The target is dihydrodipicolinate reductase from Pseudooceanicola marinus.

Target sequence: MSLSHHTVPHGLCALACLAFLSPPAEASDTHTISNRNDFVALVAGAQLSALGVTMRIDGDGRIRGEMLGTGLSGRWHWRDDLFCRQLSWGDRRSKEECQTVTLISQTLRFTSDAGEGQSKDFWLRR

Starting nanobody, numbered sequentially along the chain: EVQLVESGGGLVQPGGSLRLSCAASGFNIRIYLIAWFRQAPGKEREGVSGIELLFGRTYYADSVKGRFTISSDNAKNTVYLQMNSLRPEDTAVYYCARGRLSSRGGFSPENMDYWGKGTLVTVSS

Computed backbone of the complex, before any changes:
């Protein structure tokens, strides 16, 4: 019958334990960074880390870091509600790319193509 | 424009309680240090409590530990100071202030870039 959920045995007991009114989703941990001042307040003096990558984003428009032991550098500026940057790594040089910036707990998510593209996540450390 | 508006001050008997509110506008409290300072007549402004929401850190002056609790309602962009077991020496104008998270100078008036106008708390028989 309704045992299509046989992988969820005795859900009624779990539902009874969940009958306590859960609060509406607590304050969202997600926040879009929509202006330069808030972005700088967040990243200046911080280290941004991802697997094999560390970088620092300075308020003067510089990016400094390492990728797998190779120097990473770049420049950035803020345009409208977007973080626009160009990176150099080894002999490579990226095109300028403009990204939305979203704070999720202590993680910064940069989403390419003005929020339409791929995302890269960096953990903030101070 | 950045604004900080304090409320909740008043007259209270020793041992009583008050809850102060700091309503912020023009910025997101989650990415700044929000701190309470107080100033009694003839004295220097001193740090009372502070909160760094992004990192889940709270700070208290020794004189208020165990009696005061700082908290926030992020949806209302507001920080609160619950003050219990109030004493006459807690009488002061209480100020809400904003500082940057990147500051290593921390919890001093010199590290704050915006201030509210303050709210008076009087603890008296």
């Amino acid at each position: 019958m309704s045992l299509s959920h046989h992988t969820v045995p005795h859900g009624l007991c779990a539902l009874a334990c969940l009958a306590f009114l859960s609060p509406p989703a607590e304050a969202s941990d997600t926040h879009t960074i929509s202006n330069r001042n808030d972005f700088v307040a967040l990243v200046a003096g911080a280290q941004l880390s991802a697997l094999g990558v560390t970088m620092r984003i300075d308020g003067d428009g510089r990016i400094r870091g390492e990728m797998l032991g190779t120097g990473l550098s770049g420049r950035w500026h803020w345009r409208d509600d977007l973080f626009c940057r160009q990176l150099s790594w080894g002999d490579r040089r990226s095109k300028e790319e403009c990204q939305t910036v979203t704070l999720i707990s202590q993680t910064l998510r940069f989403t390419s193509d003005a929020g339409e593209g791929q995302s890269k996540d960096f953990w903030l450390r101070r | 424009e950045v604004q900080l508006v304090e409320s909740g001050g008043g007259l209270v008997q020793p041992g009583g309680s008050l809850r102060l509110s700091c309503a912020a506008s023009g910025f997101n409290i989650r990415i700044y240090l929000i701190a309470w300072f107080r100033q009694a007549p003839g004295k220097e402004r001193e740090g009372v409590s502070g909160i760094e929401l992004l990192f889940g850190r709270t700070y208290y002056a020794d004189s208020v530990k165990g009696r005061f609790t700082i908290s926030s309602d992020n949806a209302k962009n507001t920080v609160y100071l619950q003050m219990n077991s109030l004493r006459p020496e807690d009488t002061a104008v209480y100020y809400c202030a904003r500082g940057r998270l990147s500051s290593r100078g921390g919890f001093s008036p010199e590290n704050m870039d915006y201030w509210g106008k303050g709210t008076l708390v009087t603890v008296s028989s």

All structures are predicted, and every binding outcome is computed from their interfaces rather than measured.

## Design 1

What do L54Q and R104Q do to the starting nanobody, the first reference? Its Leu54, in CDR2, rests against the target's Leu103 and Gln106, while Arg104, in CDR3, has no stable contact.

The modelled interface deteriorates sharply, and no reliable pose emerges. A polar amide may suit the nonpolar surface of target Leu103 poorly, though R104Q could also contribute.

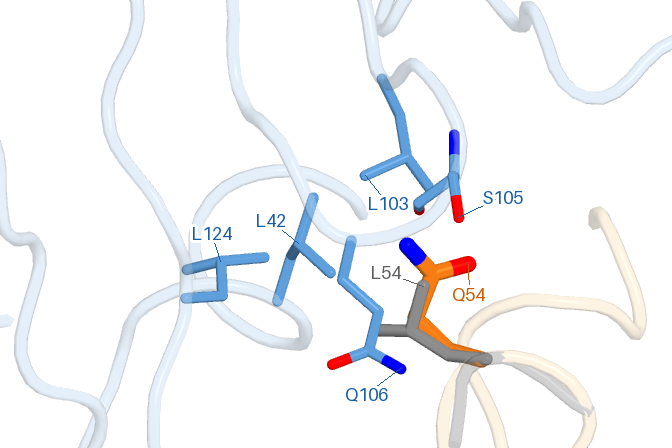
L54Q overlaid on the reference pose near Leu103 and Gln106, with the old side chain gray, the new one orange and target residues blue. The close-ups each come from a single predicted structure, whose polar contacts are dashed; some don't hold up in repeat predictions, and the text doesn't count them.

## Design 2

How do N28R, L54A and S102F fare together? Asn28, in CDR1, hydrogen-bonds to target His31, Leu54 meets target Leu103 and Gln106, and Ser102, in CDR3, grazes target Arg126.

Predicted binding is reduced, and the binder's placement becomes uncertain. The long arginine may not reproduce asparagine's hydrogen bond, or phenylalanine may crowd Arg126.

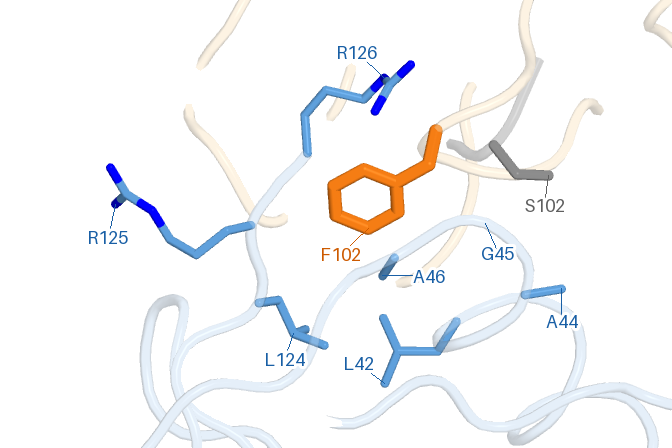
S102F with target Ala46, Leu124, Arg125 and Arg126.

## Design 3

What if CDR1 takes I31L and Y32D? Ile31 lies against the target's Asp38 and Leu42, and Tyr32 hydrogen-bonds to Asp38 while touching Ala41, all helical residues.

This design is expected to be a much weaker binder, with no dependable pose. Aspartate probably trades a hydrogen bond for repulsion from Asp38, although leucine's different branching may matter too.

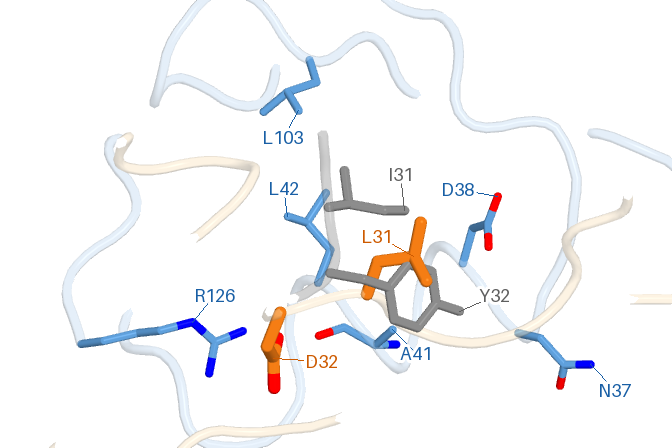
Y32D and I31L overlaid on the reference pose near target Asp38, Ala41 and Leu42.

## Design 4

What follows from R30L with R100E? Arg30, in CDR1, hydrogen-bonds to the backbone of target Ser28 and Asp29, and Arg100, in CDR3, leans on target Ala41.

The pair is predicted to be strongly deleterious, leaving the docking unresolved. Leucine's side chain cannot donate hydrogen bonds, and glutamate may be unwelcome near a helix bearing Asp38.

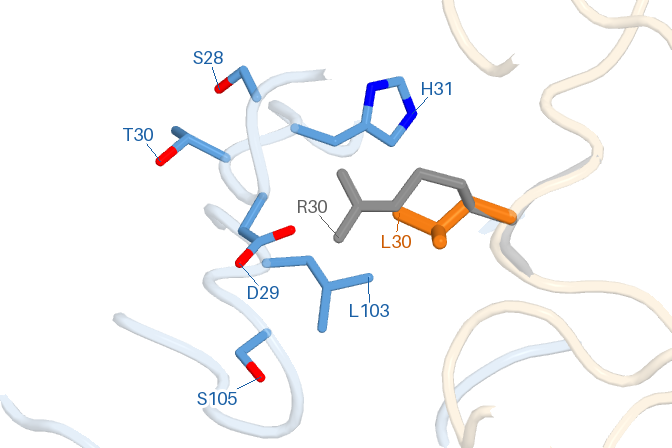
R30L overlaid on the reference pose near target Ser28, Asp29 and His31.

## Design 5

What happens with Y32T and F55L? Tyr32 engages the target's Asp38 and Ala41, and Phe55, in CDR2, sits against its Gln106 and Arg126.

Predicted binding is greatly reduced, and the model settles on no clear arrangement. Threonine may be too short to reach Asp38, and leucine lacks the flat aromatic face that suits an arginine neighbor.

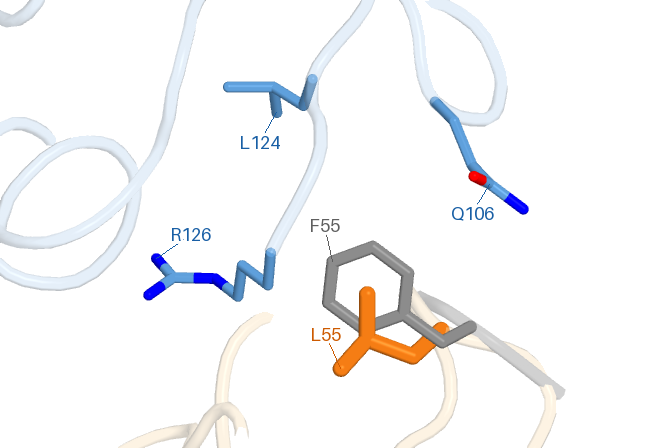
F55L overlaid on the reference pose near target Gln106, Leu124 and Arg126.

## Design 6

How does Y32N combine with S102R? Tyr32 bonds to target Asp38, and Ser102 only brushes target Arg126.

The modelled interface deteriorates, with no trustworthy contacts to read. Asparagine can donate a hydrogen bond but lacks tyrosine's reach, and the new arginine could repel Arg126.

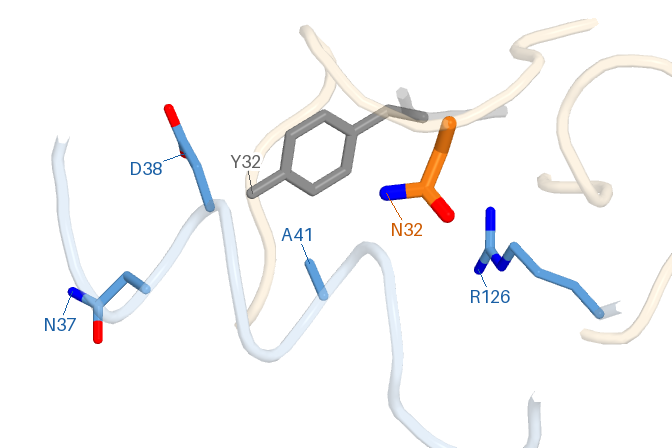
Y32N with target Asn37, Asp38 and Ala41.

## Design 7

What is the effect of R30D, L54E and L101E? Arg30 holds the target's backbone at Ser28 and Asp29, Leu54 contacts its Leu103 and Gln106, and Leu101, in CDR3, skims its Arg126.

A far weaker binder is expected, and its orientation is undetermined. Plausible causes include like charges meeting at target Asp29 and a carboxylate pressed against target Leu103.

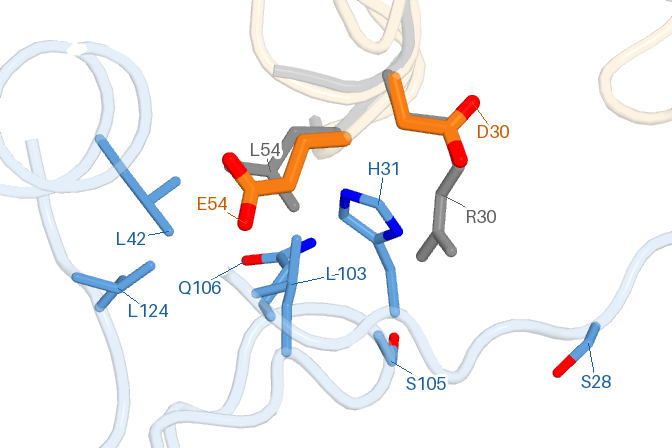
L54E and R30D overlaid on the reference pose near target Ser28, His31, Leu103 and Gln106.

## Design 8

What about the conservative replacements Y32W and L54I? Tyr32 meets target Asp38 and Ala41, and Leu54 meets target Leu103 and Gln106.

Together they are predicted to be deleterious, and no convincing pose results. Shape may matter here: tryptophan is bulkier and places its hydrogen-bond donor differently, while isoleucine branches close to the backbone.

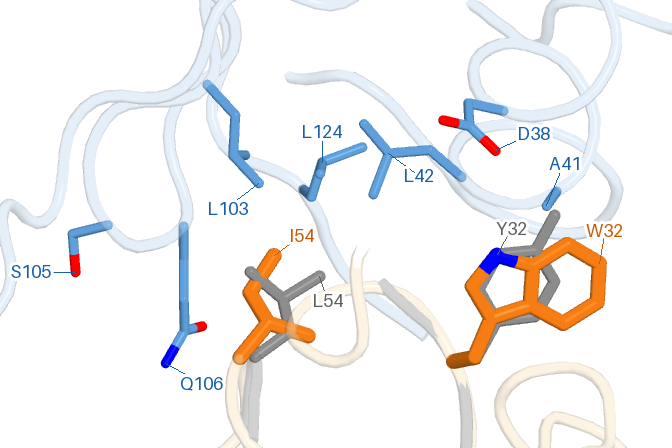
L54I and Y32W overlaid on the reference pose near target Asp38, Ala41, Leu103 and Gln106.

## Design 9

What comes of pairing L54A with S102T? Leu54 rests on the target's Leu103 and Gln106, and Ser102 lightly touches its Arg126.

The modelled interface improves, and this design becomes the reference. Ala54 lightly contacts target Leu42, Leu103, Ser105, Gln106 and Leu124, while Thr102 forms a backbone hydrogen bond with Arg126. The binder's Glu52 gains a salt bridge to Arg126, and Phe55 trades Gln106 for target Ala46 and Leu124, although Tyr32 loses its bond to Asp38.

The smaller alanine may let CDR2 settle more snugly. Since L54A also appears in design 2, its companion replacements evidently matter.

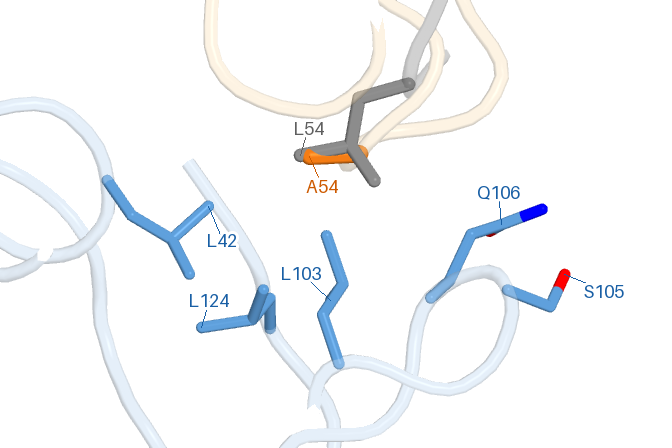
L54A with target Leu42, Leu103, Ser105, Gln106 and Leu124.

## Design 10

How does this reference respond to R30Y, Y32M and G56D? Arg30 bonds to the backbone of target Ser28 and lies along Asp29. Tyr32 now only grazes target Asp38, as Gly56, in CDR2, does target Gln106.

Predicted binding is sharply reduced, with the pose left in doubt. Losing the positive charge beside Asp29 may hurt, as may losing tyrosine's hydroxyl or glycine's flexibility.

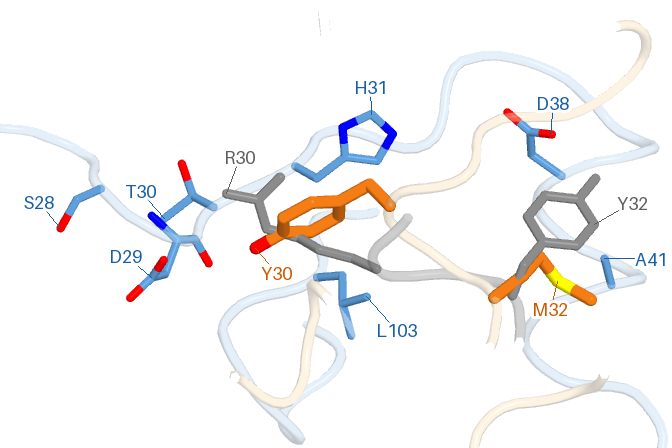
R30Y and Y32M with target Ser28, Asp29, Asp38 and Ala41.

## Design 11

What do F55D and R104K bring? Phe55 nestles among the target's Ala46, Leu124, Arg125 and Arg126, whereas Arg104 has no lasting contact.

The modelled interface deteriorates severely and yields no reliable geometry. F55D is the likelier cause: despite the nearby arginines, a small charged group cannot cover Ala46 and Leu124 as a ring does.

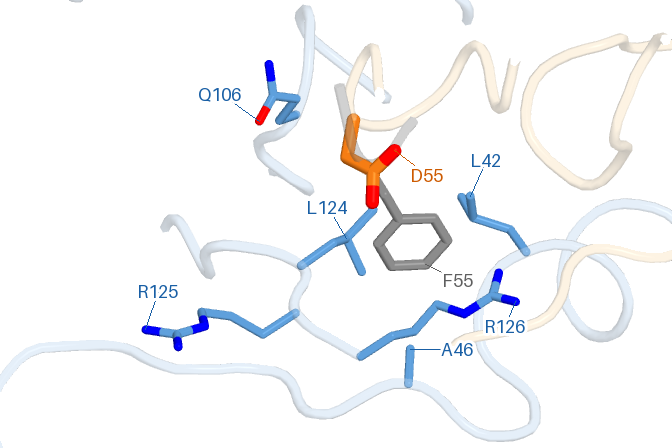
F55D overlaid on the reference pose near target Ala46, Leu124, Arg125 and Arg126.

## Design 12

Where do L33A and R100M lead? The binder's Leu33, in CDR1, has no stable target contact, and Arg100 lies against target Ala41.

This design is expected to be a much stronger binder and takes over as the reference. Neither new residue touches the target consistently. However, the binder's Ile31 gains contacts with target His31 and Ile33, and Tyr32 recovers its hydrogen bond to Asp38, while Thr102 loses its bond to Arg126. The benefit seems indirect, perhaps from CDR1 reseating, and cannot be assigned to either replacement alone.

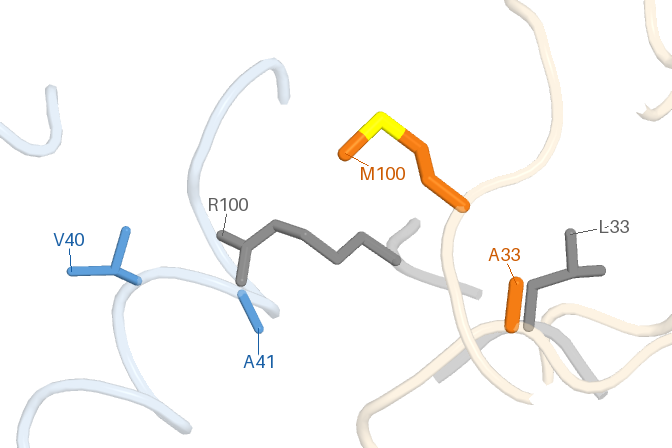
R100M and L33A with target Val40 and Ala41.

## Design 13

What results from L101P, S103E and D113L in CDR3? None of the binder's Leu101, Ser103 and Asp113 makes steady contact with the target in the reference.

The combination is predicted to be beneficial and is carried forward as the new reference. The new residues also stay clear of the target, so contacts do not explain the gain. Proline might stiffen the loop in a useful shape.

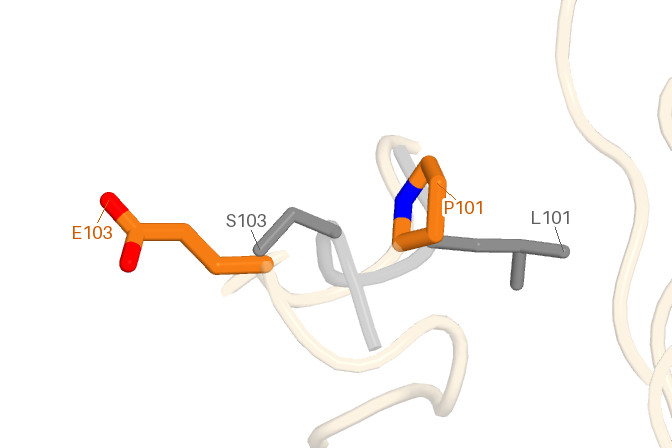
L101P and S103E, with no target residue close enough to be drawn.

## Design 14

How do R30K, Y32F and R57L play out? Arg30 now forms a salt bridge with target Asp29, and Tyr32 bonds to target Asp38 and touches Ala41. Arg57, in CDR2, hydrogen-bonds to the backbone of target Arg126, close to that residue's like charge.

Predicted binding is greatly reduced, and no pose can be trusted. Phenylalanine and leucine both give up hydrogen bonds, and lysine keeps the charge without arginine's forked geometry. Any of these could be responsible.

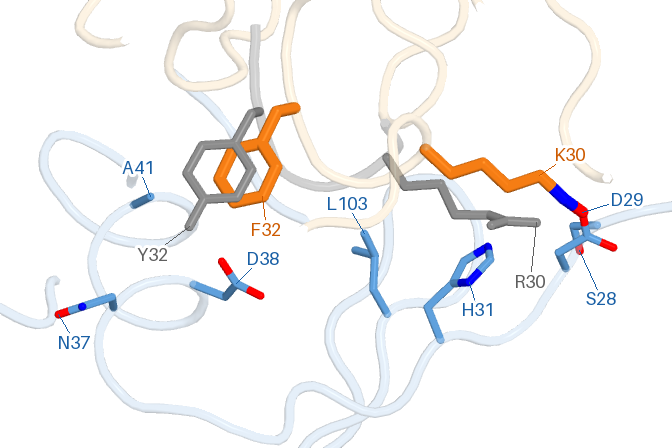
R30K and Y32F with target Asp29, Asp38 and Ala41.

## Design 15

What changes with F55W, G56I and R57Y? Phe55 contacts the target's Ala46 and Leu124 through Arg126, Gly56 brushes its Gln106, and Arg57 bonds to the backbone of its Arg126.

These replacements are predicted to be highly deleterious, and the complex loses any well-defined pose. Three bulky neighbors may overcrowd CDR2, and isoleucine may not accept the backbone angles that glycine allows.

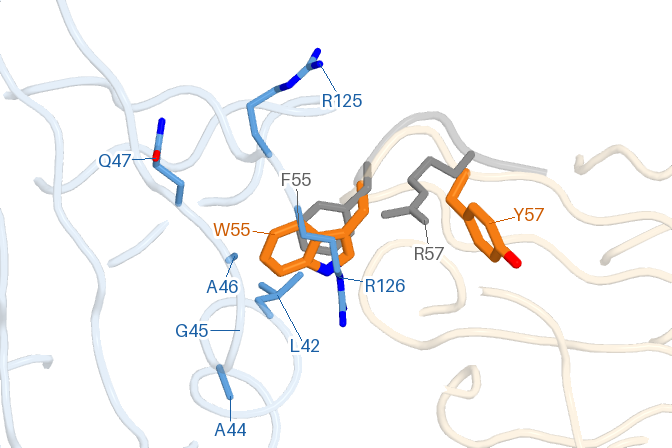
F55W and R57Y overlaid on the reference pose near target Ala46, Arg125 and Arg126.

## What the target wants

Design 13 is the best overall, with a confidently modelled interface and predicted binding far above the start. It carries L33A, L54A, R100M, L101P, S102T, S103E and D113L.

Final sequence: EVQLVESGGGLVQPGGSLRLSCAASGFNIRIYAIAWFRQAPGKEREGVSGIELAFGRTYYADSVKGRFTISSDNAKNTVYLQMNSLRPEDTAVYYCARGMPTERGGFSPENMLYWGKGTLVTVSS

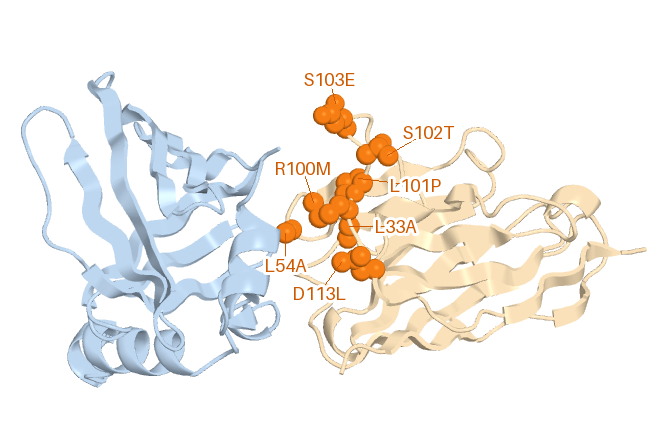
The whole final complex, with the target pale blue, the binder pale orange and side chains that differ from the start as orange spheres.

The predictions favor an interface carried by CDR1 and CDR2. In CDR1, that means an amide, Asn28, bonding to target His31, and a basic Arg30 pairing with target Asp29, which framework Asn74 also hydrogen-bonds. Nonpolar Ile31 fits against target His31, Ile33 and Asp38, while Tyr32 offers a ring to target Ala41 and a hydroxyl to Asp38.

In CDR2, the models favor acidic Glu52 opposite target Arg126, small Ala54 against target Leu103, and aromatic Phe55 over target Ala46 and Leu124 through Arg126. Gly56 stays, as does Arg57 with its bond to the Arg126 backbone.

They argue against acidic residues at binder positions 30, 32, 54 and 55, extra bulk at 55 and 56, and any tested substitute for Arg30, Tyr32 or Phe55. CDR3 and binder position 33 appear to offer more room for change. Because every design combines replacements, each single-position preference remains an inference.